# Reading the interface of a minibinder for a Sphingobium DUF1330 protein

The target is a DUF1330 domain-containing protein from Sphingobium, possibly just one domain of it, and the binder is a 69-residue miniprotein. Nothing here has been made or assayed: all structures and outcomes are computed predictions.

Target sequence: MNGYLLFIFHEILDRDALVQYWLGLDAAIEGHAEEVISYGAIDRLEGTGDVEAVHLLRFPSFDAAKAWYQSDAYQALRPLVQKGARYFSAVLDGGRWTDAKDRMPHTIGRTRKAA

Starting binder: DLERKLRRVERADMRPLSPEQQRLIELIFRFADENPDQRPIIPKRVRQILNMFGLDDDEAEIIVAILDS

Modelled complex:
């Protein structure tokens, strides 16, 4: 099953840093991932929090996405995106919850603990 | 040669750029000058960034052509 790395950018904090991040990102992606969503238009519908941009990368597997995130190439860029934006990121499994329960933890229906 | 390319942008046949757009282009050209090993990959991302900051496809192509010269 494919793996995905999702970025949701909530707020631009340092535009120059974010541009430098984007400029360097192509070399890190080349040969490893495919861009599924690359900052396309967003028509906000519902929910709390602003979303300025979404970046979604597809990898051959969940483990490949995790390994890429941890790679020296991406980690060298990470300080730029941390300076440049307030954002959420996560590695996502492309499998269905019905495919393999142990591989895709089922959290729907669980009570969320208070932070 | 960063300065030469920036002067070509100022003289390009397109509408006047905002100060913000000029600073963006300077940042992009400086990145490419400092990272010559990445030049073959950069142009697609540059077009996207320029579009995000208000340059149309024709303007972005002019900028990319100068970058690659």

The binder meets the target through its second and third helices. From helix 2, Leu24, Leu27, Ile28 and Phe31 cover a helical stretch of the target that includes Val19, Leu23 and Gly24, while Glu20 forms a salt bridge with target Arg15. From helix 3, Gln38 and Ile41 rest on target Ala27, and Ile49, Met52 and Phe53 gather around target Val19 and Trp22. Binder Arg45 forms salt bridges with target Asp26 and Glu35 and a hydrogen bond with Ser38.

Each candidate mutates the binder and is compared with the best design so far, initially the starting one.

## I28M and R45N

Q: What happens with I28M in helix 2 and R45N in helix 3?

A: The candidate underperforms in silico and is dropped. Met28 keeps isoleucine's contact with target Leu23. Asn45 hydrogen-bonds to target Asp26 and the Trp22 backbone, but gives up arginine's salt bridges and its bond to Ser38. Lost charge pairing is a plausible cause, though the mutations are not separated.

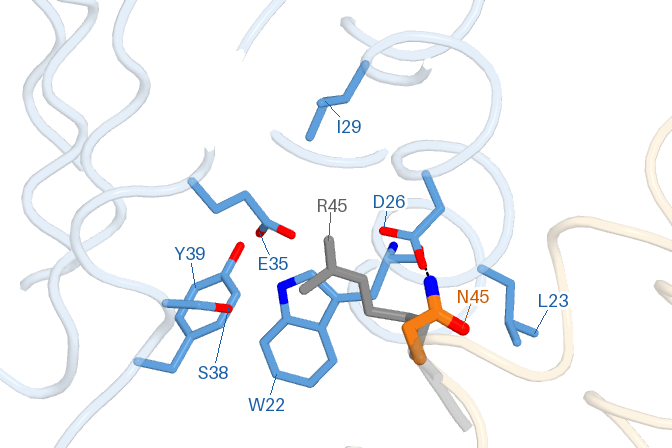
R45N near target Trp22, Asp26, Glu35 and Ser38, with the old side chain gray, the new one orange and target residues blue. The close-ups each come from a single predicted structure, whose polar contacts are dashed; the text goes by what most predictions agree on, which may be fewer bonds.

## F31A and I41F

Q: How does F31A in helix 2 fare alongside I41F in helix 3?

A: This pair underperforms in silico and is not kept. Phe31 covered target Leu23 and Gly24, whereas alanine only grazes Leu23. Phe41 contacts target Leu23 in place of Ala27, and binder Leu27, Ile28 and Gln38 also lose contacts. Moving the ring apparently loosens the surrounding fit.

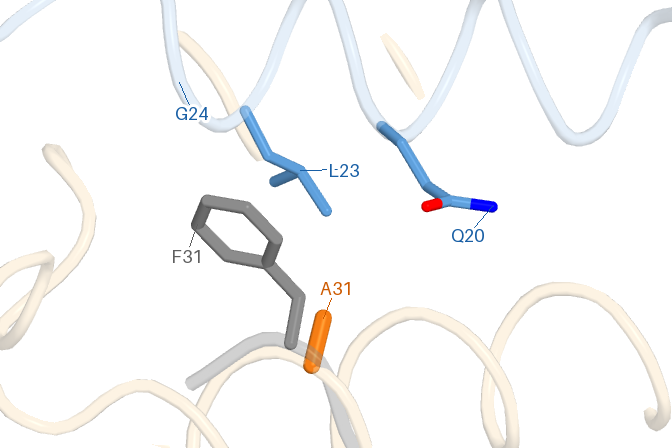
F31A beside target Gln20, Leu23 and Gly24.

## I41H

Q: What does I41H do in helix 3?

A: In silico it comes out about even, so Ile41 stays. Histidine retains the contact with target Ala27 and also reaches Glu30, in a loop. This position seems to tolerate a polar ring without profiting from it.

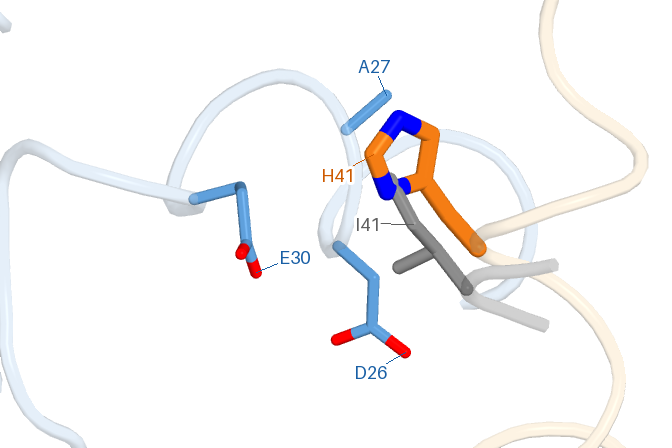
I41H near target Asp26, Ala27 and Glu30.

## V46A

Q: And V46A, also in helix 3?

A: It outperforms the starting design in silico and becomes the best design so far. Valine only brushed target Leu23, alanine makes no lasting contact, and binder Ile28 eases off Leu23. The contacts do not explain the gain, although alanine's greater helix propensity may contribute.

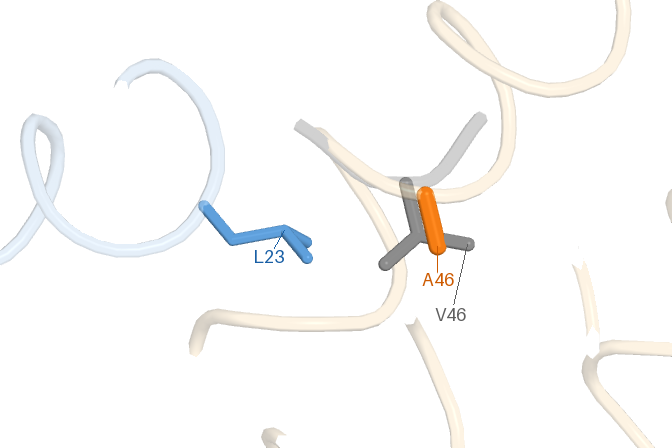
V46A with target Leu23.

## F31I

Q: How does the binder respond to F31I in helix 2?

A: It underperforms in silico, and Phe31 is retained. Isoleucine contacts target Gln20 and Leu23 but leaves Gly24. Elsewhere, binder Ile28 regains Leu23, Phe53 loses target Val19, and Glu20 gains a backbone hydrogen bond with target Arg15, which binder Arg23 also approaches. Glycine leaves a shallow surface that a flat ring probably covers better than a branched chain.

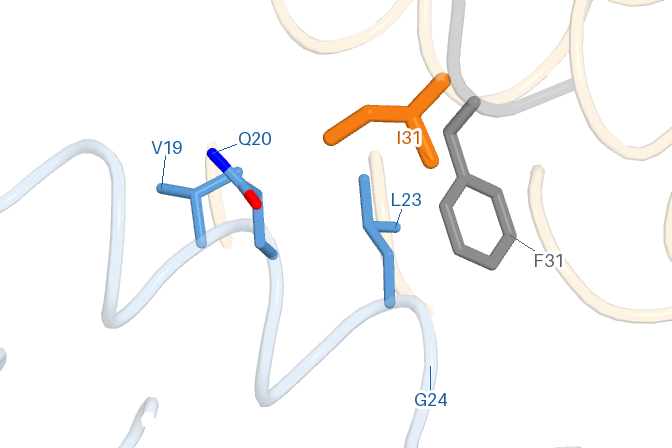
F31I among target Val19, Gln20, Leu23 and Gly24.

## F31M and Q48Y

Q: What comes of F31M in helix 2 with Q48Y in helix 3?

A: The candidate underperforms badly in silico and is discarded. Previously, Phe31 lay across target Leu23 and Gly24, and Gln48 skimmed target Ser38. The mutant cannot be placed reliably on the target, so there are no new contacts to interpret.

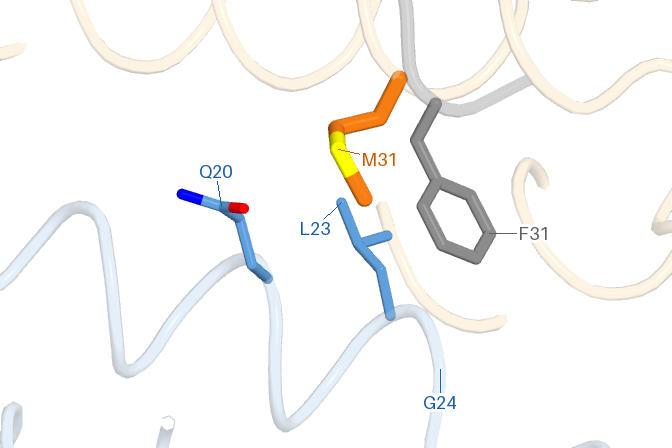
F31M with target Gln20, Leu23 and Gly24.

## E20K

Q: What is the effect of reversing a helix 2 charge with E20K?

A: Lysine underperforms glutamate in silico, so Glu20 remains. The salt bridge with target Arg15 gives way to neighbouring positive charges. Their repulsion likely outweighs the renewed contact between binder Ile28 and target Leu23.

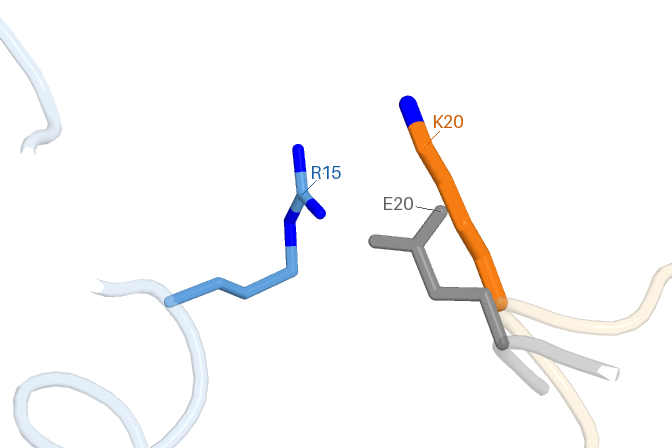
E20K next to target Arg15.

## F31Y and Q48N

Q: Where do F31Y in helix 2 and Q48N in helix 3 leave the design?

A: They underperform by a wide margin in silico and are set aside. Tyr31 preserves the ring's contacts with target Leu23 and Gly24 and adds a hydrogen bond to the Leu23 backbone. The shorter Asn48 loses a faint contact with target Ser38. These modest changes do not explain so large a drop.

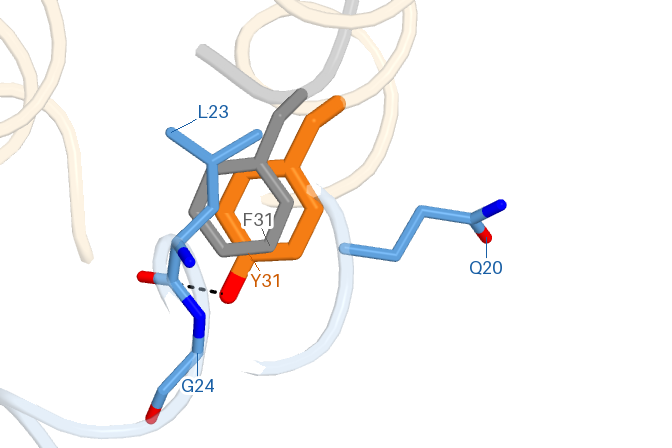
F31Y beside target Gln20, Leu23 and Gly24.

## I42M and F53Y

Q: How do I42M and F53Y, both in helix 3, fare?

A: Together they outperform the best design so far in silico, and both join V46A. Met42 grazes target Leu23 as isoleucine did, Tyr53 keeps the ring against target Arg15 and Val19, and binder Ile49 loses Val19. No new contact explains the gain, and neither mutation can be credited alone.

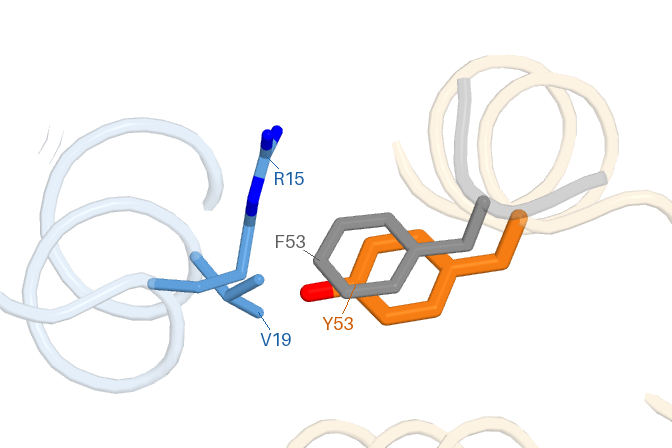
F53Y near target Arg15 and Val19.

## R45H

Q: What follows from R45H in helix 3?

A: It underperforms heavily in silico, and Arg45 stays. Histidine hydrogen-bonds to target Asp26 and the Trp22 backbone, and binder Gln48 gains a bond to target Ser38, but the salt bridges to Asp26 and Glu35 disappear. Shorter and mostly uncharged, histidine seems unable to span these acids as arginine does.

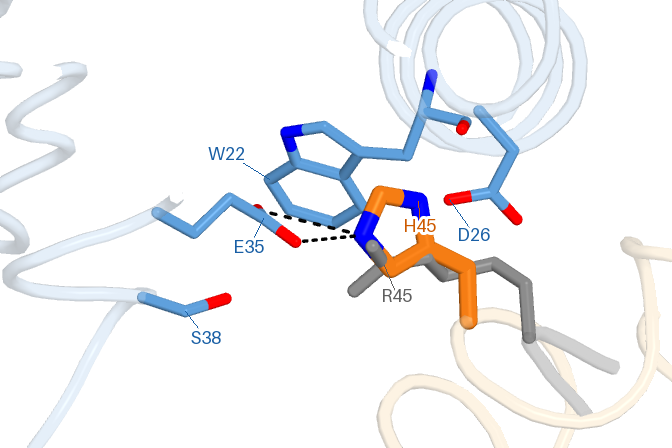
R45H among target Trp22, Asp26, Glu35 and Ser38.

## L27Y

Q: How does L27Y play out in helix 2?

A: The candidate underperforms in silico and is dropped. Leucine touched target Asp16 and Val19; tyrosine leaves Asp16 and spreads over Val19, Gln20 and Leu23, while binder Ile49 regains Val19. Despite its broader reach, the ring may be too bulky here.

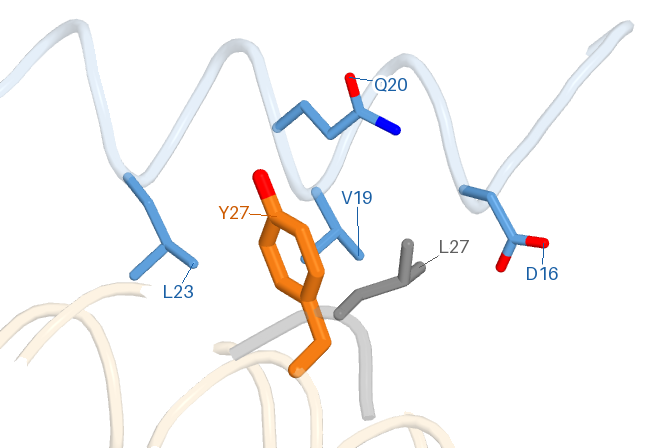
L27Y with target Asp16, Val19, Gln20 and Leu23.

## Q38L

Q: What does Q38L change in helix 3?

A: It roughly ties the best design so far in silico, so Gln38 remains. Glutamine rested on target Ala27, whereas leucine only skims Gly24 and Ala27. Binder Phe31 trades target Gly24 for Gln20, while Met42 and Ile49 gain contact with target Leu23 and Val19, respectively. These shifts may cancel out.

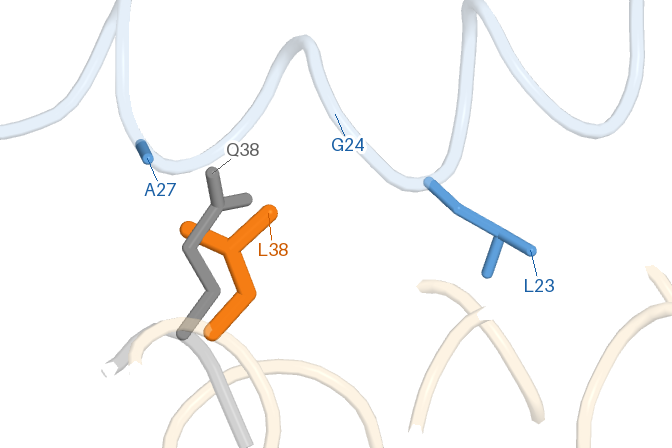
Q38L near target Leu23, Gly24 and Ala27.

## R45Y

Q: What happens with R45Y in helix 3?

A: In silico, tyrosine drastically underperforms arginine and is not adopted. No dependable bound arrangement emerges. A neutral ring cannot form salt bridges with target Asp26 and Glu35, which again suggests that this position needs positive charge.

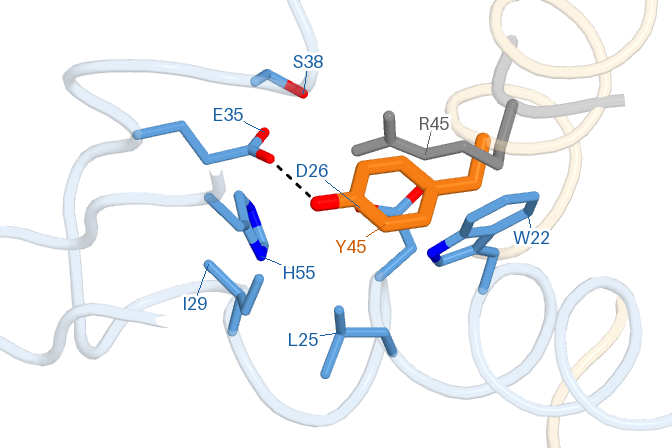
R45Y with target Trp22, Asp26, Glu35 and Ser38.

## I28N

Q: How does I28N fare in helix 2?

A: It underperforms severely in silico, so Ile28 stays. Isoleucine had only slight contact with target Leu23, yet with asparagine the binder's placement becomes uncertain. A hydrophobic side chain here may support the binder's own fold.

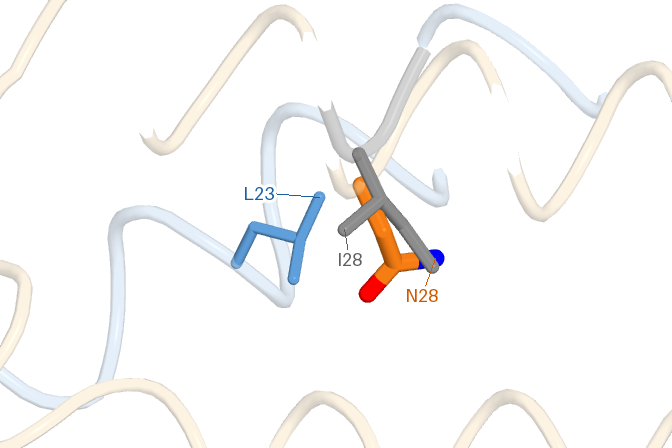
I28N with target Leu23.

## Q38M

Q: What is the result of Q38M in helix 3?

A: Methionine underperforms in silico and is not kept. It swaps glutamine's firmer contact with target Ala27 for light touches on Gly24 and Ala27, while binder Phe31 gains target Gln20 and Ile49 gains target Val19. Leucine behaved similarly yet held level, so the contacts leave the difference unexplained.

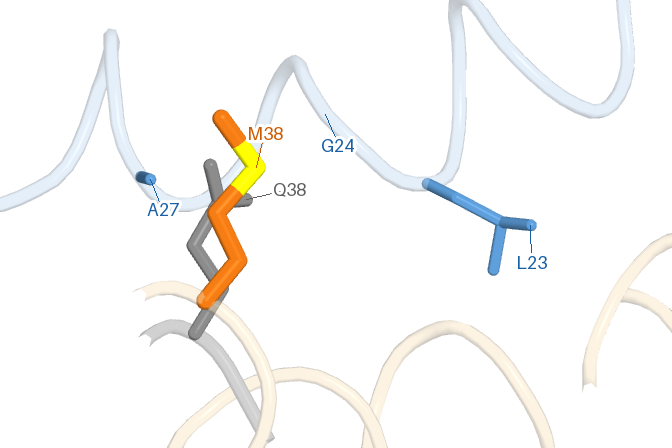
Q38M near target Leu23, Gly24 and Ala27.

## I41L and Y53S

Q: How do I41L and Y53S work together in helix 3?

A: The pair performs about the same in silico and is not carried forward. Leu41 keeps isoleucine's contacts with target Asp26 and Ala27, while Ser53 gives up the ring's contacts with target Arg15 and Val19. The ring may be dispensable, unless Leu41 compensates for its loss.

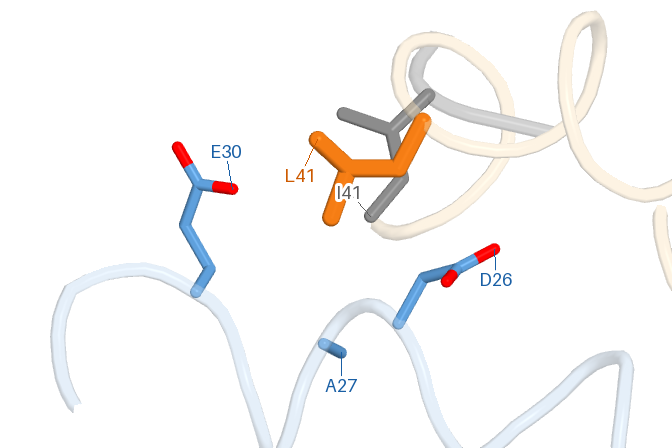
I41L beside target Asp26, Ala27 and Glu30.

## F31L and Y53R

Q: What about F31L in helix 2 with Y53R in helix 3?

A: This candidate underperforms sharply in silico and is discarded. Its position on the target is unresolved. Removing the ring from target Leu23 and Gly24 could be responsible, as could placing arginine where tyrosine met target Arg15 and Val19.

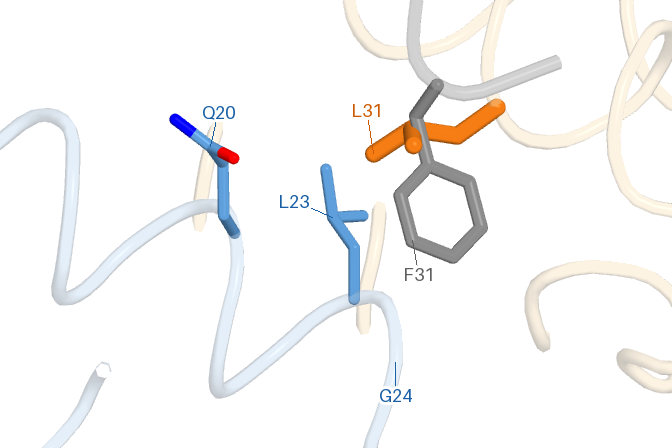
F31L with target Gln20, Leu23 and Gly24.

## L27V

Q: How does the design respond to L27V in helix 2?

A: It outperforms the best design so far in silico and takes its place. Valine keeps leucine's contacts with target Asp16 and Val19. Binder Phe31 gains target Gln20, and Glu20 gains a backbone hydrogen bond with target Arg15, although Arg23 nears that same positive residue and Tyr53 loses Val19. Given tyrosine's result here, a compact side chain may let helix 2 settle better.

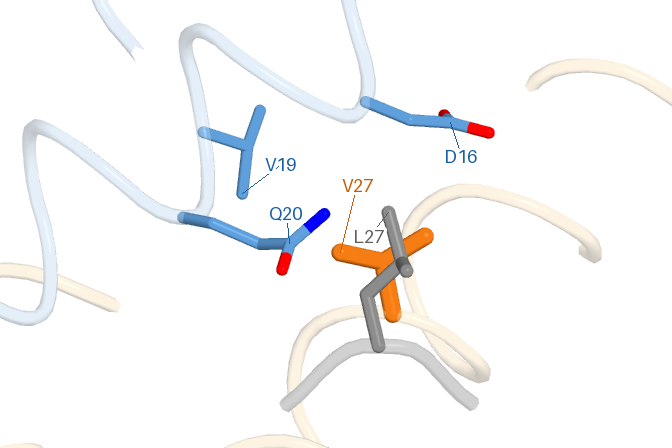
L27V near target Asp16, Val19 and Gln20.

## I41H and D68N

Q: What do I41H in helix 3 and D68N in helix 4 do together?

A: They underperform substantially in silico, and neither is kept. His41 holds target Ala27 and hydrogen-bonds to Glu30, but leaves Asp26. Binder Arg45 gains target Trp22, while Gln38 loses Ala27 and Glu20 loses its backbone bond with target Arg15. Position 68 has no persistent target contact in either form. I41H alone was neutral in an earlier background, so D68N, the changed context or both may be responsible.

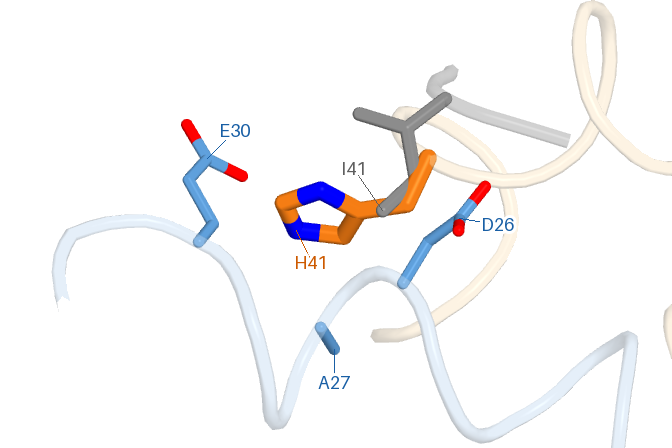
I41H with target Asp26, Ala27 and Glu30.

## The resulting design

The overall best design carries L27V, I42M, V46A and F53Y. It far outperforms the starting design in silico, and its interface is predicted with confidence.

Final binder: DLERKLRRVERADMRPLSPEQQRLIEVIFRFADENPDQRPIMPKRARQILNMYGLDDDEAEIIVAILDS

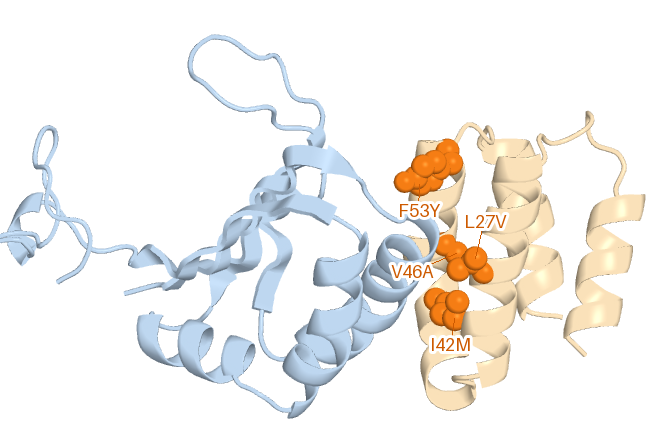
The whole final complex, with the target pale blue, the binder pale orange and side chains that differ from the start as orange spheres.

## What this target wants from a binder

The predictions favor hydrophobic cover for target Val19, Trp22 and Leu23, supplied by binder Leu24, Val27, Phe31, Met42, Ile49 and Met52. Position 27 does best with compact valine. Position 31 favors phenylalanine over target Leu23 and Gly24: every candidate replacing it underperforms, although only F31I tests a replacement alone.

They also favor complementary charges. Binder Arg45 spans target Asp26 and Glu35, and neutral hydrogen-bonding substitutes do not appear to suffice. Binder position 20, near target Arg15, prefers glutamate to lysine. Binder Arg23 also lies near Arg15 in the final model, but pairs with target Asp16.

Away from the closest contacts, the predictions favor alanine at binder position 46 and isoleucine over polar asparagine at 28. Positions 38, 41 and 53 accept some variation, and Met42 and Tyr53 are supported only as a pair. The changes to avoid are removing Arg45 or Phe31, placing a positive charge at 20, adding a bulky ring at 27 and making 28 polar.